# Fitting a minibinder to a SecDF P1 head subdomain protein

How does a small protein grip a surface of strands and loops where acidic, polar and greasy groups lie side by side? Water already satisfies the polar groups, so a binder must replace the hydrogen bonds it displaces while fitting the nonpolar patches between them. Here that surface belongs to a SecDF P1 head subdomain domain-containing protein from Microbacterium, and the binder has 66 residues.

Target: MSRRTLPTMFLLAAVAAGAAGCAMPWTPAGGKSGPLTADLTFAAVVEQTDQECPAGDATAFDTSWPGEDGAAQCTFVDPDEQFIVTSGEIELVVPEGEDGTAQNYVTISLDDADATVLAELTETLVDRPQPQNQLAIIIDGEVESMPAVMEPIVDSEMQISGGNDMSTVYDKLTG

Starting binder: MRRRAIIIDVNFWRRRGYGPFPFAIVSDDPELLREFLRKNYPELTEEEVEEIVREAMEEVRRMRRR

Structure prediction before any mutation:
């Protein structure tokens, strides 16, 4: 049985710039993952208004989506019911599509300590009247989502779907 | 048994013509979702409630198939 051996050197060792060898690592098609690098805050919602956020109010946040008919809107959070995530892993997931359109999702994985804080926070929200039953998910000072909490979030992993390409949210979290 | 928390973002609902709801739903329980909608959105008809529940559960199933 013969073995094919190619001892031929094709590249100068001292000039490695642009040397894309056949040993380059494969990345999974369509998906990516990386560490959280943005400021990520979870906060209890107090109020939403149809007005621009007042300047200089540390509890007032703009949203990443427009108000109805392009109206201004502002979300106010409880400064005593929030926390900043200390670390996390972010994944952009591309699920199998059946109809030729793939919608991706963002997965946020928290460490156990942060997950415990989130569970305690969301447990306090469950029975509150709207909008105080909502959890603001704030990325770099802008509200990305405000889920109504119907049950405490007790897992260290959460998945967010917008029914669309979530790569922008992934880029905000890891960028 | 813990599973991933599932958030169906407000933009999912806006694209489907549901508004002015700040919909993001963290439950995959259809009966809990019905109760939530009836309590917090009494203007919805039963047909509208069932349509929203059906669409939410389909999205949950899609996310879990990966």
């Amino acid at each position: 049985m013969s073995r094919r051996t190619l001892p031929t050197m094709f590249l100068l060792a001292a000039v490695a710039a642009g040397a894309a060898g056949c040993a380059m690592p494969w990345t999974p098609a369509g998906g990516k993952s990386g560490p959280l690098t943005a400021d990520l805050t979870f906060a209890a919602v107090v109020e939403q208004t149809d007005q621009e956020c007042p300047a200089g109010d540390a509890t007032a946040f703009d949203t990443s989506w427009p108000g109805e008919d392009g109206a201004a809107q502002c979300t106010f959070v409880d400064p005593d019911e929030q926390f900043i995530v200390t670390s996390g892993e972010i994944e952009l997931v591309v699920p199998e599509g059946e109809d030729g359109t793939a919608q991706n999702y963002v997965t946020i994985s928290l460490d156990d300590a942060d997950a415990t804080v989130l569970a305690e926070l969301t447990e306090t929200l469950v029975d509150r009247p709207q909008p105080q039953n909502q959890l603001a998910i704030i990325i770099d000072g802008e509200v990305e989502s405000m889920p109504a909490v119907m049950e405490p979030i007790v897992d260290s992993e959460m998945q967010i779907s917008g029914g669309n390409d979530m790569s922008t949210v992934y880029d905000k979290l890891t960028g | 048994m813990r599973r991933r928390a599932i958030i169906i973002d407000v933009n999912f609902w806006r694209r489907r013509g549901y508004g002015p709801f700040p919909f993001a739903i963290v439950s995959d329980d259809p009966e809990l979702l019905r109760e939530f909608l009836r309590k917090n959105y009494p203007e919805l008809t039963e047909e509208e409630v069932e349509e929203i529940v059906r669409e939410a559960m389909e999205e949950v199933r899609r996310m879990r198939r990966r």

Every structure and every change in binding below comes from computation, and none has been checked by experiment. Each step begins from the best design so far and is compared with it. Mutations are always in the binder.

## The first strand and nearby helices

Q: Would Ala5→Phe, Phe12→Pro and Leu32→Ala disrupt binding?

A: Yes, predicted binding weakens, and the starting design stays. In the first strand, Phe5 keeps a backbone hydrogen bond to target Gln159 but loses alanine's contacts with Glu157 and Met158. Pro12, which has no backbone NH, gives up the first helix's bond to target Gly162. Ala32 hardly reaches target Met150 and Glu151, where leucine rested. The binder shifts, and any of the three could be responsible.

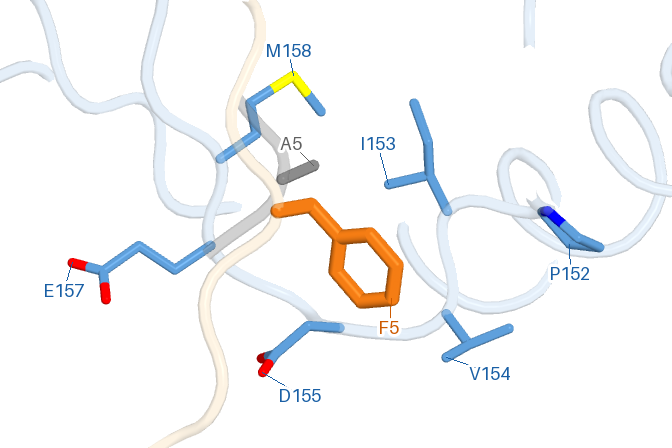
Ala5→Phe, with the old side chain gray, the new one orange, and target residues including Ile153, Glu157 and Met158 blue. The close-ups each come from a single predicted structure, whose polar contacts are dashed; the text goes by what most predictions agree on, which may be fewer bonds.

Q: What do Asp9→Lys, Arg15→His and Val26→Leu mean for binding?

A: Reduced binding is predicted, so they are dropped. Lys9 forms a salt bridge with target Glu144 but lacks aspartate's hydrogen bond to Ser145. His15 lets go of target Asn164, and binder Phe12 leaves target Gly162 and Gly163. Position 26 stays marginal. The salt bridge may be too little to repay a loosened first helix.

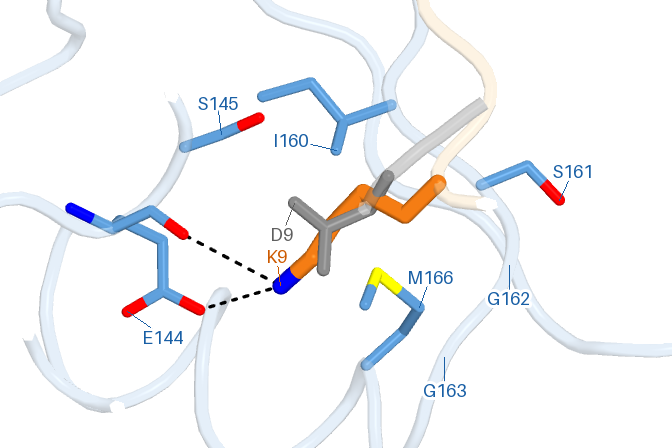
Asp9→Lys beside target Glu144, Ser145 and Ser161.

## The end of the second helix

Q: Is Asn40→Glu likely to strengthen binding?

A: No, it is predicted to be about neutral and is not kept. Asparagine lies against target Gln130, whereas glutamate only grazes Gln130 and Asn133. That packing seems to contribute little.

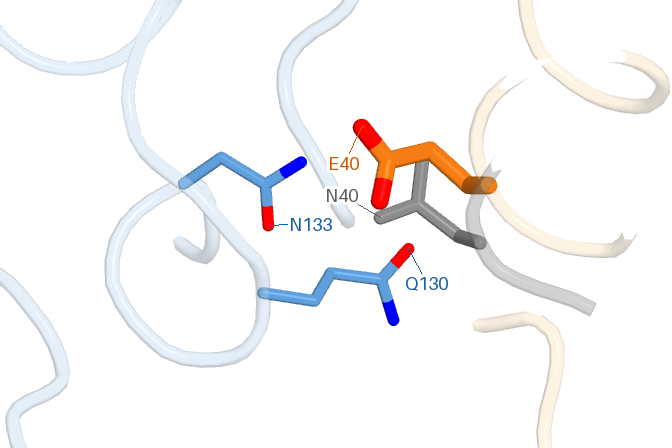
Asn40→Glu near target Gln130 and Asn133.

Q: Does Tyr41→Gln leave binding increased, decreased or unchanged?

A: Essentially unchanged in the prediction, so tyrosine stays. This loop residue gives up both a hydrogen bond and packing with target Gln130. A hydrogen bond can be worth little when water readily replaces it, which may be the case here.

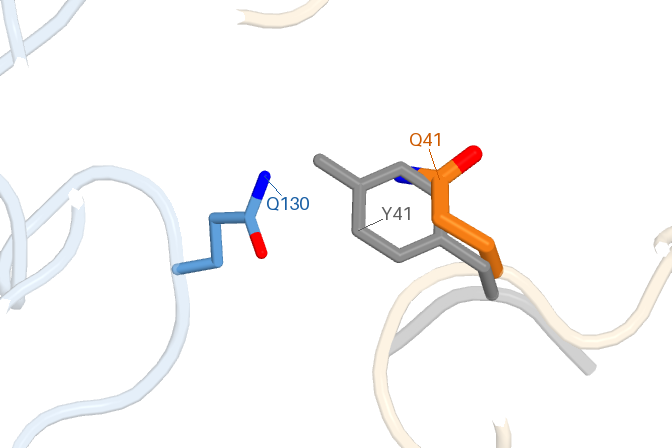
Tyr41→Gln beside target Gln130.

## The strands and their flanks

Q: How do Ile8→Thr, Val10→Ala and Ala24→Met change affinity?

A: They lower predicted affinity and are discarded. Ala10 loses valine's contact with target Trp65. Thr8 remains peripheral, and Met24 repeats alanine's contacts with target Pro147 and Ala148. The binder moves, losing hydrogen bonds to target Ser145, Glu157 and Gly162. Trimming nonpolar side chains at 8 and 10 might unseat the first strand, though neither is tested alone.

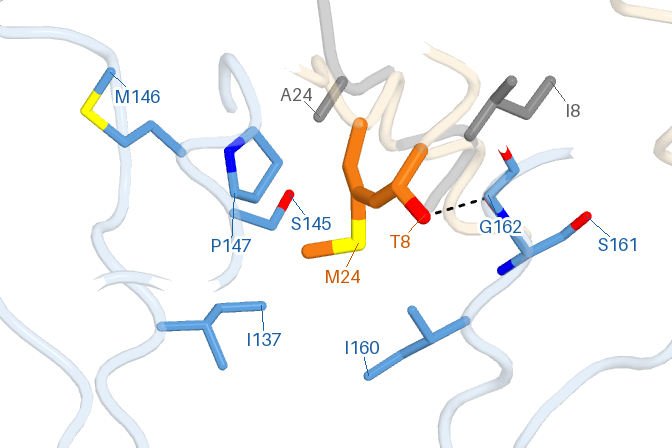
Ala24→Met and Ile8→Thr, with target Ser145, Pro147 and Ser161.

Q: Are Asp9→Arg, Leu32→Tyr and Arg62→Lys favourable or unfavourable for binding?

A: Unfavourable, as modelled, and the starting design still stands. Arg9 loses aspartate's hydrogen bonds to target Ser145 and Ser161, and Lys62 only brushes target Gln103, against which arginine lay. Tyr32 gains a bond to the backbone of target Met150 but leaves Glu151, and the binder shifts. Both sets with a positive residue at 9 fare worse, hinting that short aspartate fits better despite the target's nearby Glu144.

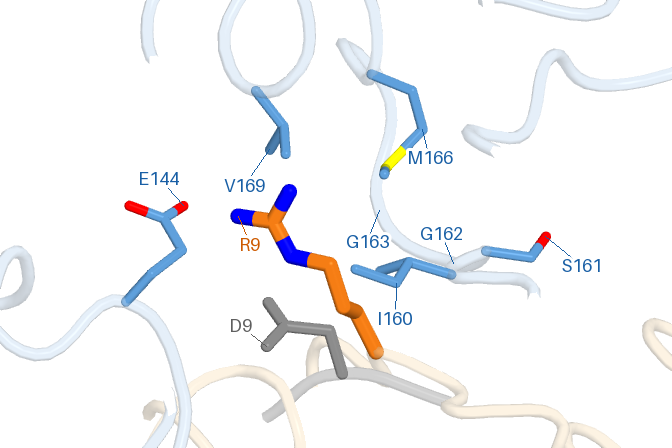
Asp9→Arg near target Glu144, Ser161 and Gly162.

## Connecting loops and helices

Q: Would Gly19→Pro disrupt binding?

A: No, it greatly enhances predicted binding and gives the new best design so far. Neither residue holds any lasting contact with the target. Elsewhere, binder Arg2 gains a hydrogen bond to the backbone of target Val154, while binder Ala5 loses contact with target Glu157 and Met158. These changes do not explain so large a gain. Proline restricts backbone motion, so it may hold this loop in a shape ready to bind.

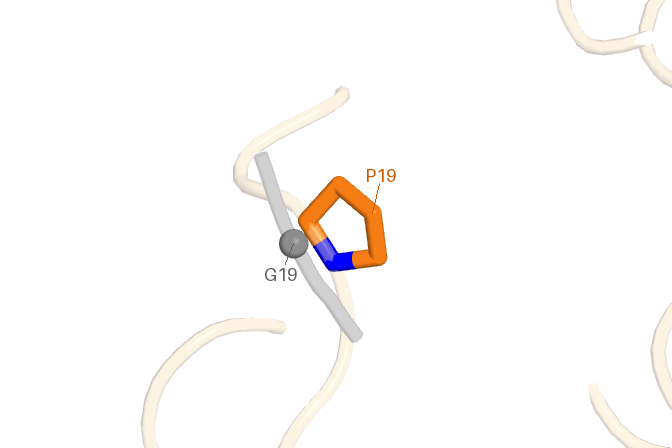
Gly19→Pro, with no target residue close enough to draw.

Q: What is the consequence of Val49→Ile for binding?

A: Computed binding is about the same, and valine stays. This third-helix position makes no sustained target contact with either residue, and the extra carbon appears simply to be tolerated.

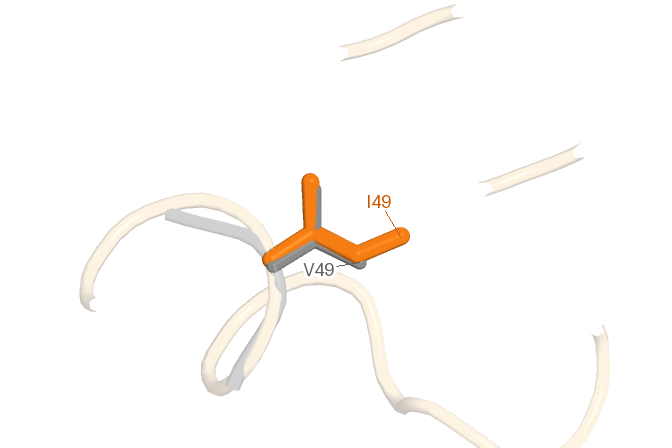
Val49→Ile, with no target residue near enough to show.

Q: Are Ser27→Phe, Asn40→Ser and Arg65→Lys likely to strengthen binding?

A: No, they are expected to weaken it greatly and are dropped. Ser27, in a loop, hydrogen-bonds to target Glu151 through both backbone and side chain, and phenylalanine loses both bonds. Ser40 trades packing for a hydrogen bond with target Gln130, while binder position 65 stays out of contact. Losing a small hydroxyl suited to the target's carboxylate is the likeliest cause, though it is not isolated.

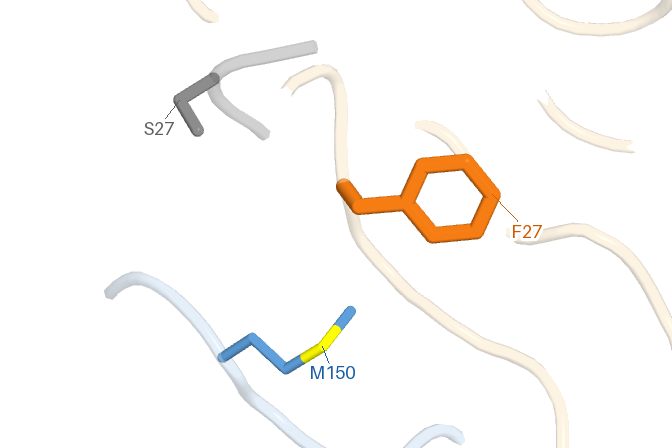
Ser27→Phe near target Met150, with the old binder laid onto the new pose.

## Around the target's Glu151 to Gln159

Q: With Ala5→Leu, is binding increased, decreased or unchanged?

A: Sharply decreased in the prediction, so alanine stays. Leucine keeps the contact with target Ile153 and the backbone bond to Gln159, and even adds Met158, while binder Phe12 slips off target Gly163. The contacts alone do not account for the drop. Extra bulk may strain the fit between the paired strands.

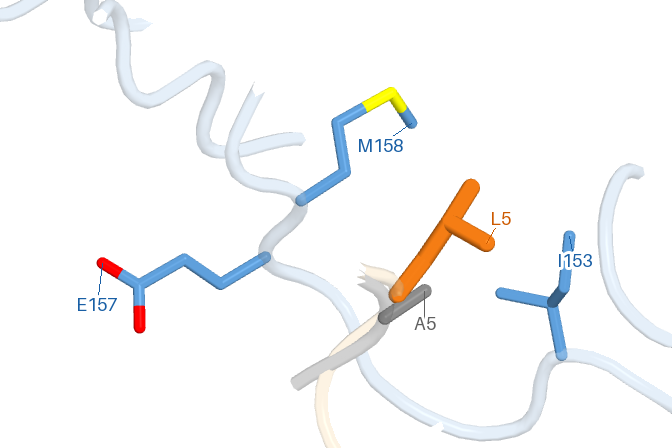
Ala5→Leu among target Ile153, Glu157 and Met158.

Q: How do Arg2→Met, Arg16→Ala and Arg62→Glu change affinity?

A: Computed affinity falls steeply, and all three arginines stay. Met2 loses the hydrogen bond to target Val154 and the packing against Val154 and Asp155. Glu62 loses its hold on target Gln103, and Ala16 gives up only glancing contacts. Removing three positive charges and adding a negative one plausibly suits this acidic target poorly, but each mutation's share is unknown.

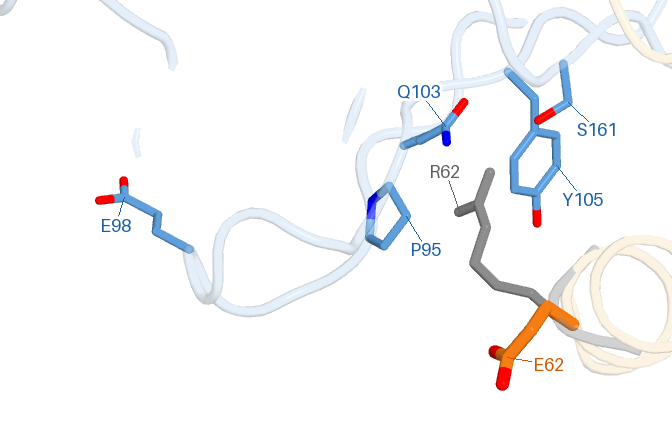
Arg62→Glu near target Glu98, Gln103 and Tyr105.

Q: Are Trp13→Phe, Phe21→Leu and Val26→Ile favourable or unfavourable?

A: Favourable for predicted binding, and all three join the best design so far. In its loop, Ile26 keeps valine's contact with target Glu151 and also reaches Ile153, a natural partner for a nonpolar side chain. Binder Ile7, Asp9 and Val10 gain packing too. Positions 13 and 21 have no regular target contact before or after, but they could adjust the fold, so the credit belongs to the set.

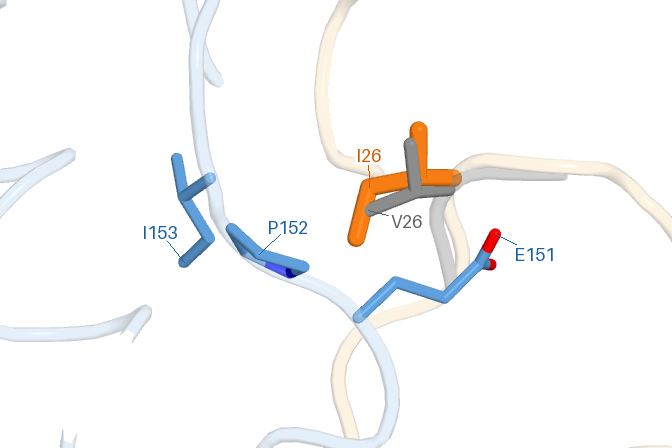
Val26→Ile beside target Glu151, Pro152 and Ile153.

Q: Would Ala5→Gly disrupt binding?

A: Yes, severely in the model, and it is not kept. Glycine adds a backbone hydrogen bond to target Glu157 but has no methyl group to lay against Ile153, and binder Ile7 loses target Met158. Glycine may also slacken the strand. With leucine worse alone and phenylalanine worse in combination, this position appears to need a side chain, but a very small one.

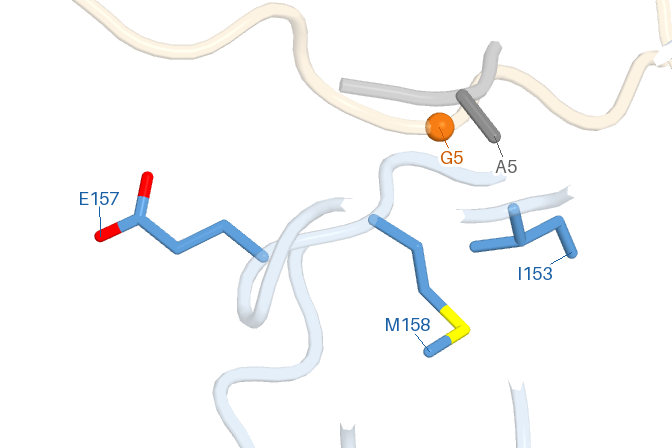
Ala5→Gly with target Ile153, Glu157 and Met158.

Q: What does Arg4→Tyr do to binding?

A: Predicted binding is much reduced, so arginine stays. Just before the first strand, Arg4 lies across target Asp155, Glu157 and Gln159. Tyrosine keeps the last two but loses Asp155. A long, positive side chain probably suits this acidic patch better than a neutral ring does.

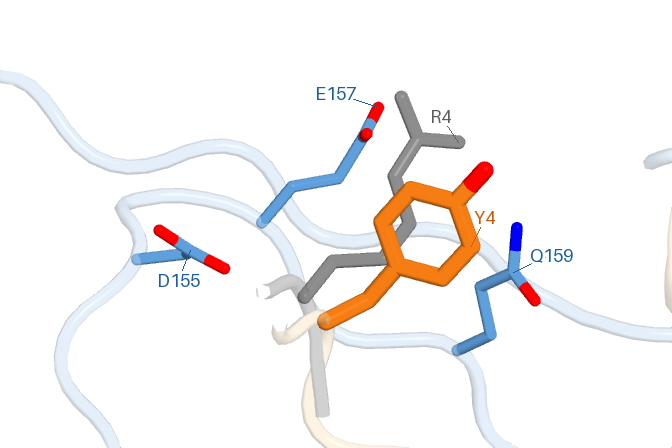
Arg4→Tyr beside target Asp155, Glu157 and Gln159.

Q: Are Arg4→Glu, Ile26→Val and Tyr41→Pro likely to strengthen binding?

A: No, far weaker binding is predicted, and they are discarded. Glu4 hydrogen-bonds to target Gln159 but leaves Asp155 and puts a negative charge beside Glu157. Val26 loses the packing against target Glu151 and Ile153, while Pro41 still bonds to target Gln130, now through its backbone. Charge repulsion fits the previous step, although the other two mutations may contribute.

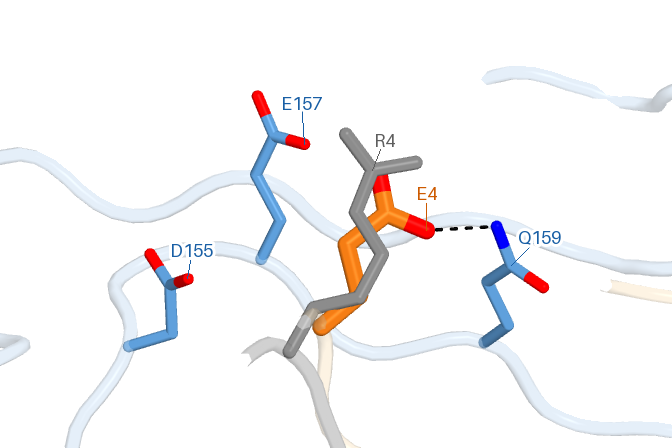
Arg4→Glu beside target Asp155, Glu157 and Gln159.

## From the first helix to the second strand

Q: Do Phe12→Tyr, Pro19→Gly and Phe23→Leu increase binding, decrease it or leave it unchanged?

A: They greatly decrease modelled binding and are dropped. Tyr12 holds target Gly162 but loses Gly163, Leu23 loses phenylalanine's contact with target Met150, and the binder shifts. Since introducing Pro19 alone helped so much, its removal probably explains part of the loss.

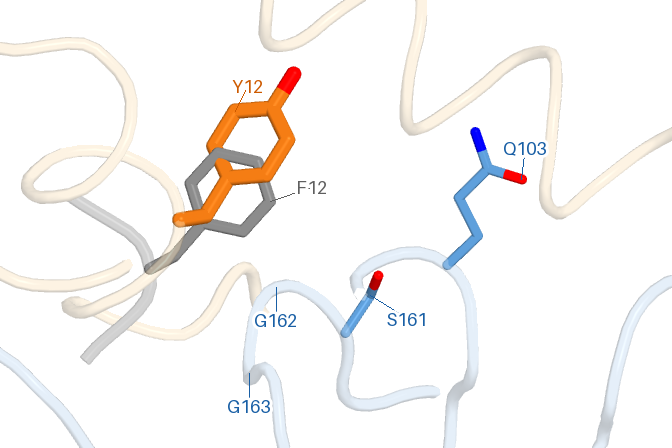
Phe12→Tyr near target Gln103, Gly162 and Gly163.

## The whole interface

The best design overall carries Gly19→Pro, Trp13→Phe, Phe21→Leu and Val26→Ile. It is predicted to bind far better than the start, with a confidently modelled interface.

Final binder: MRRRAIIIDVNFFRRRGYPPLPFAIISDDPELLREFLRKNYPELTEEEVEEIVREAMEEVRRMRRR

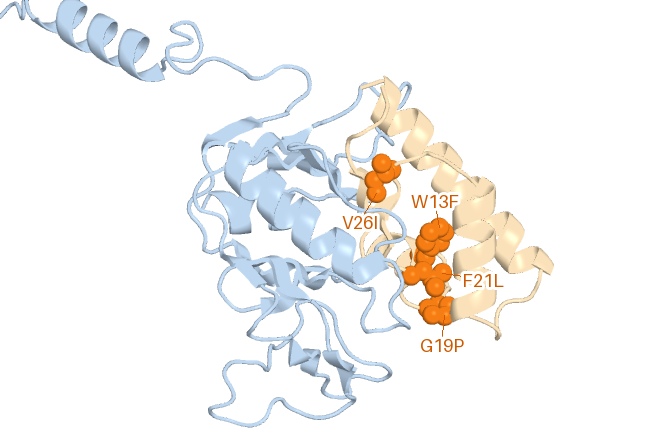
The final complex, with the target pale blue, the binder pale orange and side chains that differ from the start as orange spheres.

What does this target want from a binder? The predictions favor backbone pairing: binder residues 5, 7 and 9 with target Gln159 and Ser161, Phe12 with target Gly162, and residues 22 and 24 with target Ala148. Nonpolar side chains surround these bonds, with binder Ile7 against target Pro147, Met158 and Ile160, and binder Phe23, Leu32, Leu33 and Phe36 around target Met150.

Single mutations give the clearest preferences: alanine at 5 against target Ile153, arginine at 4 over the acidic patch, and proline in the loop at 19, away from the target. Combined mutations more tentatively favor aspartate at 9, valine at 10, phenylalanine at 12, isoleucine at 26, serine at 27 and arginine at 2 and 62. Binder positions 40, 41 and 49 tolerate the single changes tried.

The predictions favor designs that avoid enlarging or removing the side chain at 5, stripping positive charge from the binder, or loosening its hold on the target's Gly162 loop, even when such changes bring a new contact.